Client: The target is a DUF7708 domain-containing protein, with this sequence: MNANYRVQEAFERAKREFQGGLKNPSLFAEIQKTTCAEDVYDALERLQEEQGKRGRLRHLRKIDPYLERLRQYSEVINTFVQAKAEILALIWGPIRLLLQITNNLIQSFDAIVKTMANIGDKLPLFGQYAQLFSSSGRISDVLSLFFKDILDFYLTALNFFGAKRK

The starting minibinder is: SELEEELAEAEAEANEYHNILVDLLPAGEKDEDKIADLLLELVSAPKQYMQVALKIIQQKGERDFAERIANGEGPDDQ

Computed backbone of the complex, before any changes:
Amino acid sequence: MNANYRVQEAFERAKREFQGGLKNPSLFAEIQKTTCAEDVYDALERLQEEQGKRGRLRHLRKIDPYLERLRQYSEVINTFVQAKAEILALIWGPIRLLLQITNNLIQSFDAIVKTMANIGDKLPLFGQYAQLFSSSGRISDVLSLFFKDILDFYLTALNFFGAKRK
Amino acid sequence: SELEEELAEAEAEANEYHNILVDLLPAGEKDEDKIADLLLELVSAPKQYMQVALKIIQQKGERDFAERIANGEGPDDQ
């Protein structure tokens, strides 16, 4: 079986499971509004500015390594998912949405930021391995496993903060 | 706390795998099965960290919600 086809199917499955797992289904459309790293950086600048007006110190630049690792990851997987925007937006949209939803939940917001920063510090520089990902089925399978793991993280957090409470 | 200890252990494990990979790939390793195993470990190590971190994030969320209720901000107010 062609490794690109198997990996693409795994990305499609992860997307379907993520979308089907959202307790608040309207969030999927909101996620699709943020399609690239620049959209997230723009949202962070607005959040940082708003917090400064309220006198709060939040070091949102901590997640820059996380966003940069995901930019490289997005560039690597782009060829495997044939630039499908609906799949690629799942890398970025949940970041913006979680930070916006929790902006007034100080302890939650700070914990999310710290967690993303720590994940970013531990991720490989995916761009350095781009040729290996394209030449080996076993190595390329790693890409879809990471996608599933990060989506599971996003899904759990979005279901906790983004679902309507009784 | 027990969760903080679990988080520190998961973070240390992720750092260990990251350091192993950084050392081996520049050294010219060419065994694709070994590289695949190392990359799998590297991208999988954050999974345990993420799972423990989610428990902490939810604890913080419950504290945030309780503080909003105590301040007269109903649970449905954002």

Consultant: All the structures and changes in binding discussed here are computed predictions, not measurements.

Client: The first design carries p.Phe65Ile in the binder's second helix, where Phe65 rests against target Leu105, Phe160, Phe161 and Arg165. What happens?

Consultant: It ranks about level with the starting binder, which remains the reference, meaning the best design so far. Ile65 has no steady target contact, while binder Asp64 gains a hydrogen bond to target Gln107. The ring seems dispensable despite its many neighbours.

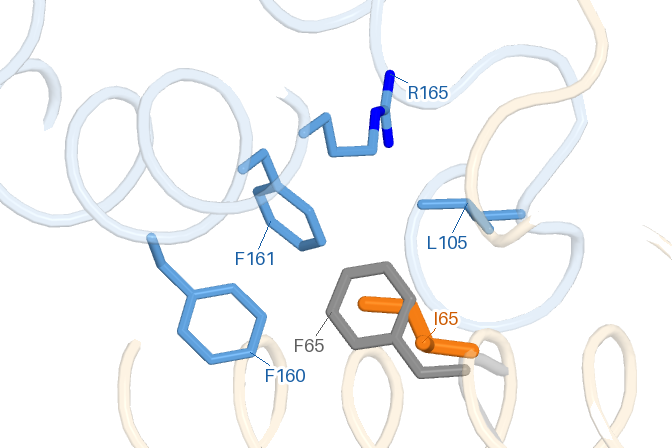
Binder p.Phe65Ile is shown with the old side chain gray, the new one orange, and target Leu105, Phe160, Phe161 and Arg165 blue. In every panel, a dashed line is a polar contact in that particular model; the text goes by what most predictions agree on, which may be fewer bonds.

Client: What about p.Asp64Leu with p.Glu67Val? Binder Asp64 touches target Leu105 and Gln107, and hydrogen-bonds to the backbone of Gln107 and Ser108 and to the Ser108 side chain. Binder Glu67 hydrogen-bonds to Gln107.

Consultant: This design ranks far lower and is dropped. Leu64 touches only target Leu105, and Val67 makes no lasting contact. Binder Gly61 also loses its backbone hydrogen bond to target Ser108, and binder Ile57 its contact with target Phe153. Hydrocarbon side chains cannot sustain that polar network, which probably explains the fall, though neither replacement is tested alone.

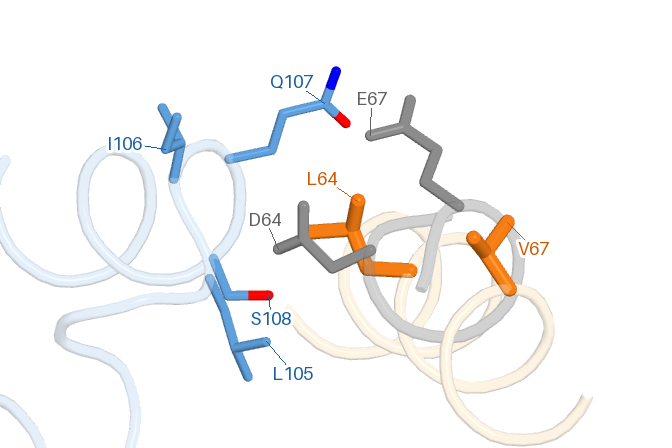
Binder p.Asp64Leu and p.Glu67Val are shown with target Leu105, Ile106, Gln107 and Ser108.

Client: And p.Leu25Met with p.Leu54His? Leu25, in the binder's first helix, meets target Tyr129; Leu54, in the second, meets target Phe153, Thr156 and Ala157.

Consultant: The pair is inferior by the score, so the reference stands. Both new residues keep those partners, and His54 adds a hydrogen bond to the Phe153 backbone. Burying a polar ring in this largely nonpolar patch may cost more than the bond returns, but Met25 could also be responsible.

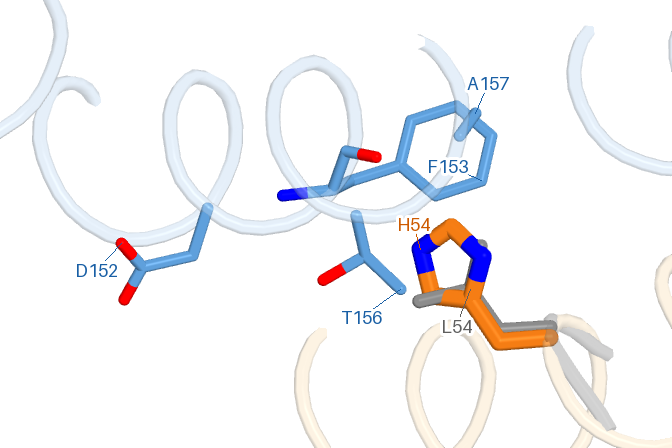
Binder p.Leu54His appears beside target Asp152, Phe153, Thr156 and Ala157.

Client: Suppose that same leucine gets p.Leu54Ala, together with p.Lys55Glu at a binder position with no steady target contact?

Consultant: The ranking is essentially unchanged, and neither is kept. Ala54 still reaches target Phe153 and Thr156 but not Ala157, and Glu55 stays out of the interface. This suggests that position 54 does not need leucine's bulk.

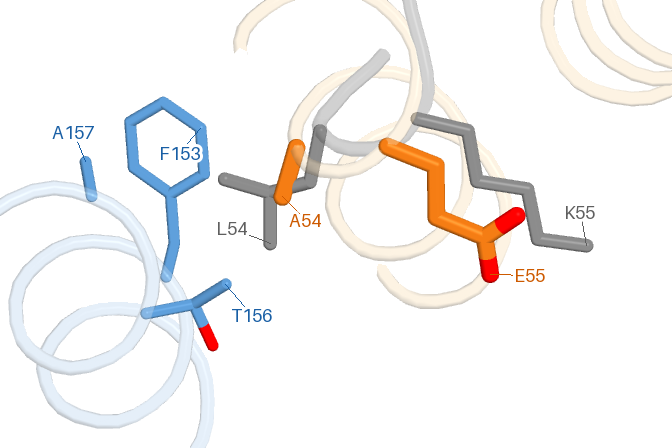
Binder p.Leu54Ala and p.Lys55Glu are drawn with target Phe153, Thr156 and Ala157.

Client: How does p.Leu54Met fare alone, facing target Phe153, Thr156 and Ala157?

Consultant: It is comparable by the score, so the reference stays. Methionine preserves these contacts, and binder Glu32 picks up target Leu132. A flexible nonpolar chain apparently substitutes for leucine without adding much.

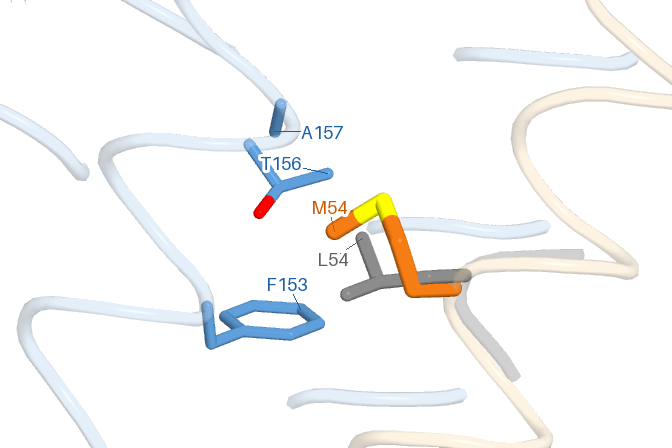
Binder p.Leu54Met is shown against target Phe153, Thr156 and Ala157.

Client: What does p.Val22Ala do? Val22 sits in the binder's first helix without a consistent target partner.

Consultant: It is predicted neither to stabilize nor to destabilize the complex appreciably, and is left behind. Ala22 has no partner either, so trimming this side chain probably costs the interface little.

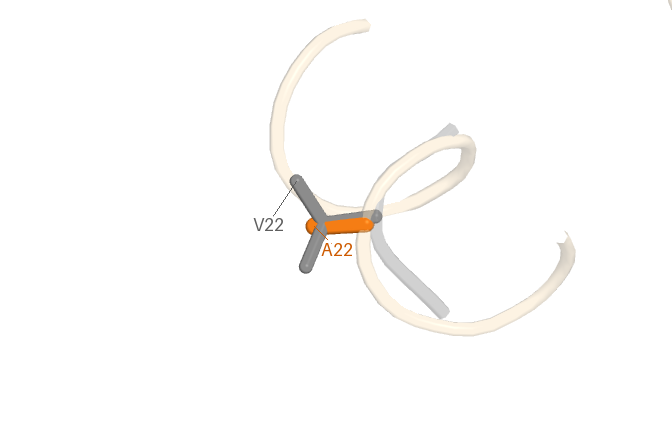
Binder p.Val22Ala is shown with no target residue near enough to draw.

Client: Next come p.Ala36Met and p.Ile57Leu in the second helix. Ala36 touches target Arg138 and Ile139, while Ile57 nestles among target Ala111, Ile112, Thr115, Phe153 and Phe161.

Consultant: The design ranks alongside the reference and is not adopted. Met36 reaches target Leu132, Phe133, Ser136 and Arg138 but gives up Ile139, and Leu57 keeps everything except Thr115. Binder Met50 trades target Asp149 for Ile150, and binder Lys60 gains target Ala111. The gains and losses may simply balance.

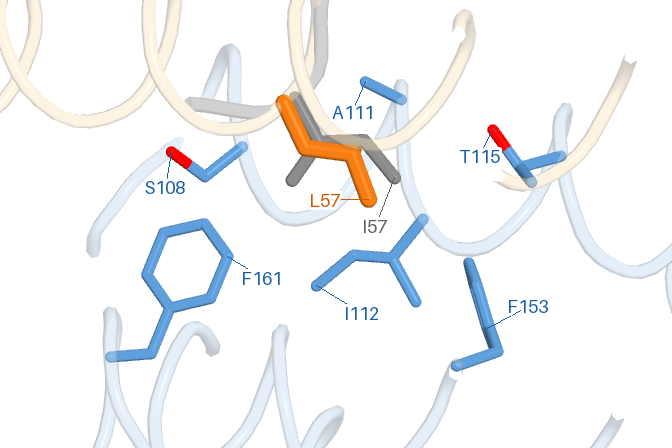
Binder p.Ile57Leu appears among target Ser108, Ala111, Ile112, Thr115, Phe153 and Phe161.

Client: What of p.Arg68Gln with p.Asp76Gln? Arg68, in the second helix, leans on target Leu105, and binder loop residue Asp76 grazes target Arg165.

Consultant: There is no clear difference by the score, and the reference holds. Gln68 only brushes target Asn104 and Leu105, Gln76 has no steady contact, and binder Leu39 loses target Val142. Neither original charge appears essential.

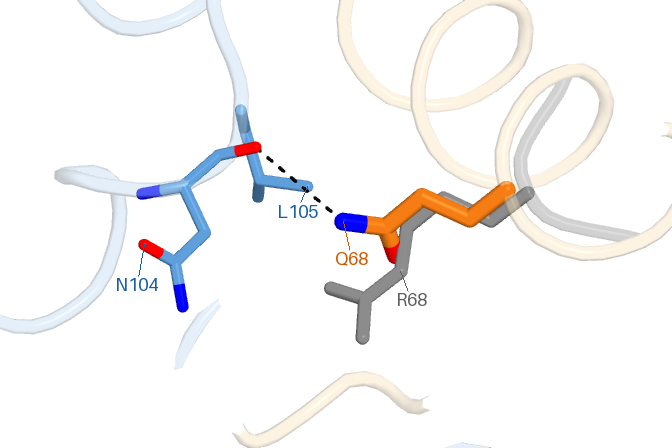
Binder p.Arg68Gln is drawn near target Asn104 and Leu105.

Client: Then p.Asp33Lys reverses a charge in the second helix. Asp33 has a salt bridge and a backbone hydrogen bond with target Arg138.

Consultant: It ranks about the same and is not carried forward. Lys33 lies against Arg138 with both polar links gone. Salt bridges often contribute little where water competes for the charges, and binder Asp37, which also pairs with Arg138 in the reference, may cushion the loss.

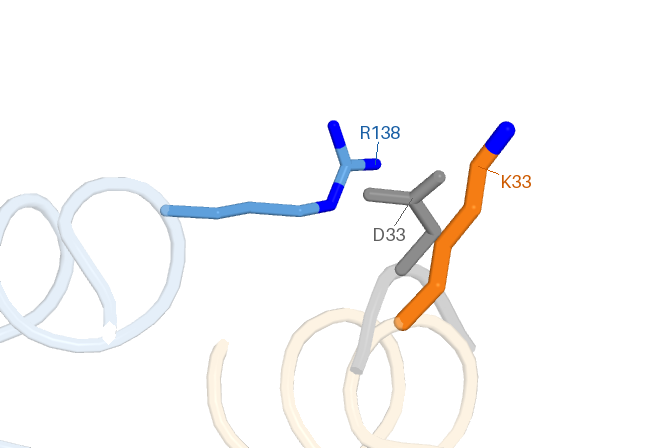
Binder p.Asp33Lys is shown beside target Arg138.

Client: How about p.Leu42Glu and p.Lys60Phe in that helix? Leu42 contacts target Pro124, and Lys60 contacts target Gln107.

Consultant: Predicted stability hardly moves, so the reference is retained. Glu42 still meets Pro124, Phe60 adds target Ala111 to Gln107, and binder Leu39 loses target Val142. Both positions may be tolerant, or the effects may cancel.

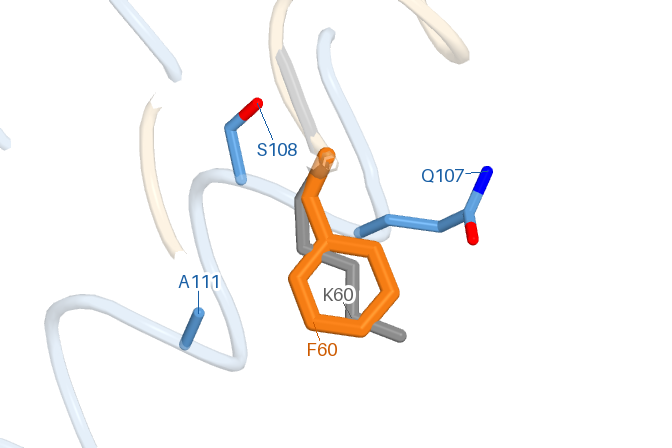
Binder p.Lys60Phe appears with target Gln107, Ser108 and Ala111.

Client: What follows from p.Glu29Asp? Glu29 lies in the loop between the binder's first two helices, with no steady target contact.

Consultant: It is predicted to stabilize the complex and becomes the reference. Asp29 only skims target Phe133, but the first helix changes its contacts: binder His18 and Leu21 now meet target Leu125, and Leu21 gains a backbone hydrogen bond to target Tyr129. Target Lys122 loses its salt bridge with binder Glu11 and its contact with binder Ala14, and binder Asp33 loses its backbone bond to target Arg138. Aspartate keeps the charge on a shorter side chain, which may reshape the loop and reseat the helix.

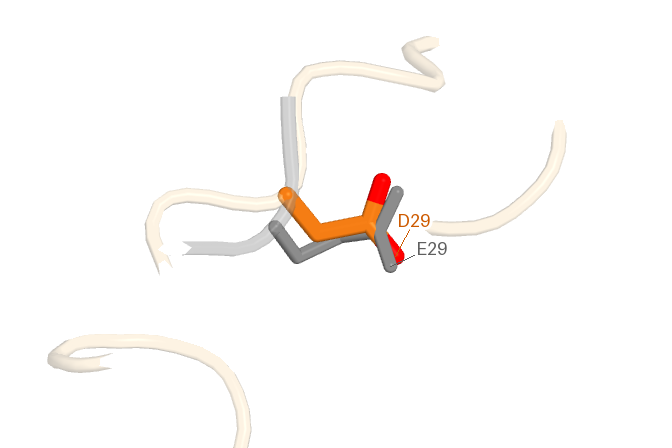
Binder p.Glu29Asp is shown with no target residue within drawing distance.

Client: With Asp29 in place, what about p.Pro46Asn plus p.Leu54Ala in the second helix? Pro46 touches target Phe146, and Leu54 touches target Phe153, Thr156 and Ala157.

Consultant: This design is superior by the score, and both replacements join the reference. Asn46 keeps Phe146, and Ala54 keeps only Phe153. Binder Val43 gains target Leu145, while binder Val22 and Lys60 lose their contacts in the previous reference with target Leu125 and Ala111, respectively. Proline lacks the backbone hydrogen that helices use for bonding, so removing it may relieve strain. That fits the earlier neutral design containing Ala54, but neither replacement is isolated.

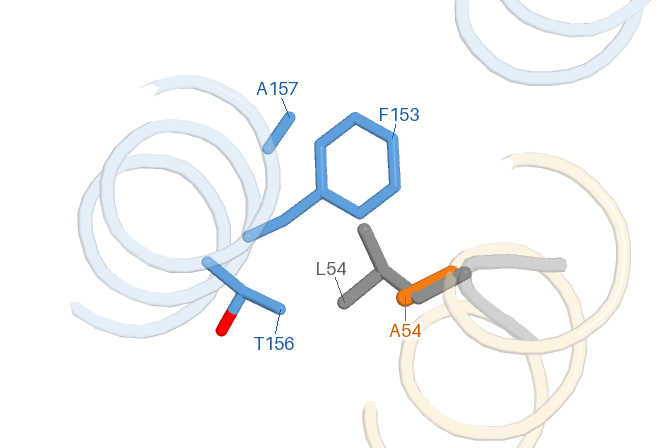
Binder p.Leu54Ala is drawn with target Phe153, Thr156 and Ala157.

Client: And p.Arg63Phe, further along that helix, where Arg63 just brushes target Gln107?

Consultant: It ranks level with the new reference and is set aside. Phe63 settles against Gln107, but binder Glu67 loses its hydrogen bond to that residue, possibly offsetting the added packing.

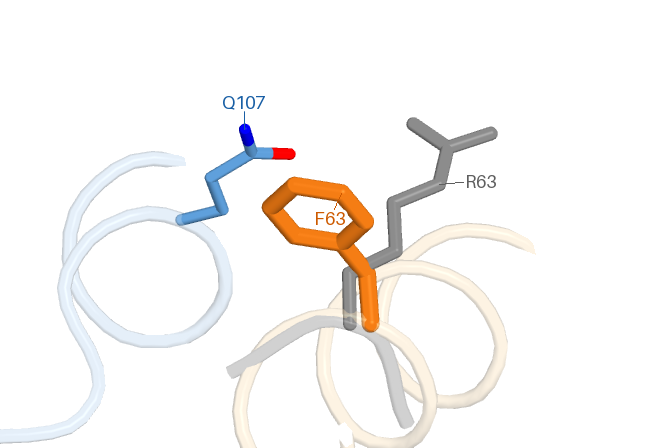
Binder p.Arg63Phe is shown next to target Gln107.

Client: What does p.Asn46Ile do to the binder position facing target Phe146?

Consultant: The result is equivalent by the score, so Asn46 stays. Ile46 touches target Lys122 and Phe126 as well as Phe146. Binder Tyr49 gains a hydrogen bond to target Asn118, and binder Lys60 regains target Ala111. Since polar and nonpolar residues do equally well, any benefit at position 46 plausibly comes from the absence of proline.

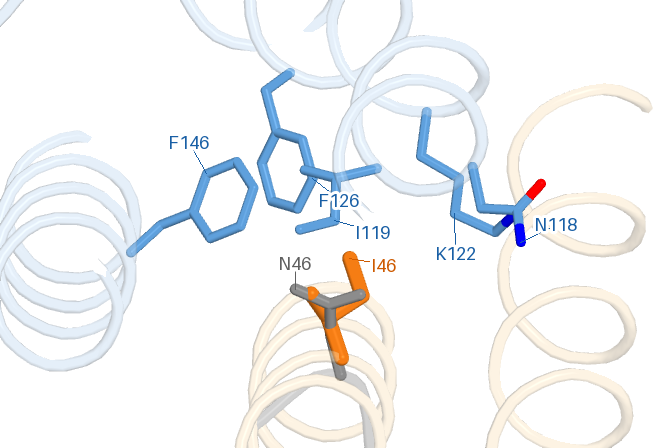
Binder p.Asn46Ile appears among target Asn118, Ile119, Lys122, Phe126 and Phe146.

Client: Consider p.Leu21Phe with p.Glu62Ile. Binder Leu21 lies against target Leu125 and Tyr129, with a backbone hydrogen bond to the latter. Binder Glu62 touches target Phe160 and forms a salt bridge with target Arg165.

Consultant: Predicted stability is much the same, and neither is adopted. Phe21 keeps its neighbours and Ile62 keeps Phe160, but both polar links disappear. Target Leu125 swaps binder Leu25 for Leu39, target Ile139 loses binder Ile35 and Leu39, and binder Lys60 gains target Ala111. The packing seems redistributed without being improved.

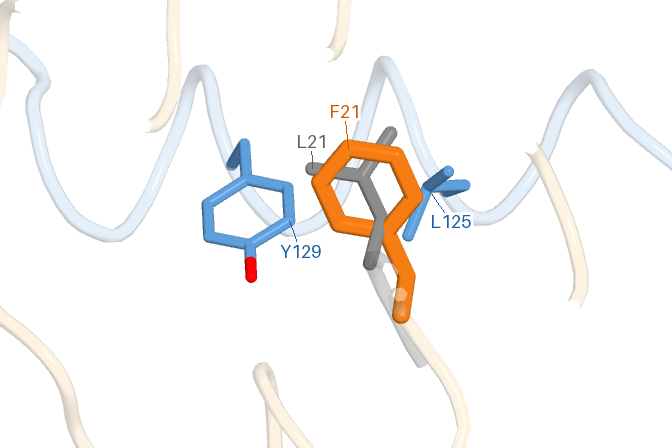
Binder p.Leu21Phe is drawn against target Leu125 and Tyr129.

Client: What about p.Arg63Glu with p.Asp76Glu? Arg63 grazes target Gln107, and binder loop residue Asp76 now has no steady partner.

Consultant: The design ranks about even, leaving the reference unchanged. Glu63 scarcely reaches Gln107, and Glu76 remains unengaged. Binder Glu67 again loses its hydrogen bond to Gln107 without evident penalty, hinting that Asp64 is the more important loss when those two are replaced together.

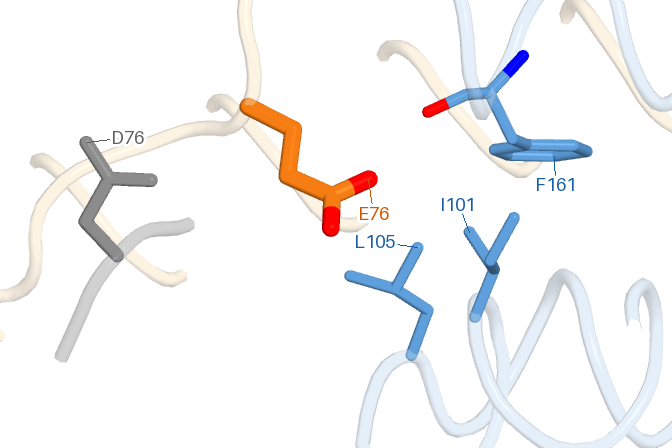
Binder p.Asp76Glu is shown with the old binder laid onto the new pose, near target Ile101, Leu105 and Phe161.

Client: Which design is best overall?

Consultant: The one carrying p.Glu29Asp, p.Pro46Asn and p.Leu54Ala ranks far higher than the start and has a confidently predicted interface. Its sequence is: SELEEELAEAEAEANEYHNILVDLLPAGDKDEDKIADLLLELVSANKQYMQVAAKIIQQKGERDFAERIANGEGPDDQ

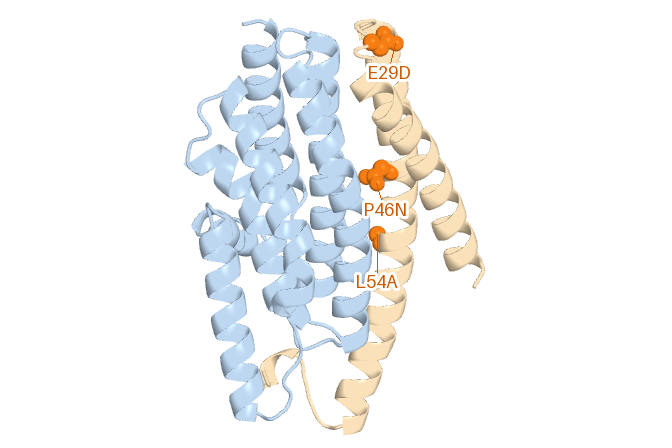
The whole final complex is shown with the target pale blue, the binder pale orange, and side chains that differ from the start as orange spheres.

Client: What does this target want from a binder?

Consultant: The predictions favor a long, mostly nonpolar helical face. Binder Ile35, Leu39 and Val43 cover the region around target Phe126, Tyr129, Ile139 and Phe146, while binder Met50, Ala54 and Ile57 gather around target Phe153. From the first helix, Leu21 and Leu25 cover target Leu125 and Tyr129. Several of these positions are never varied, so their importance is inferred from contacts.

The predictions also favor a polar anchor, with binder Asp64 and the Gly61 backbone bonding at target Gln107 and Ser108. They prefer aspartate at binder position 29 and probably a residue other than proline at 46, while alanine suffices at 54. Avoid making positions 64 and 67 hydrophobic together, be wary of histidine at 54 with methionine at 25, and do not expect larger side chains or extra contacts alone to strengthen predicted binding.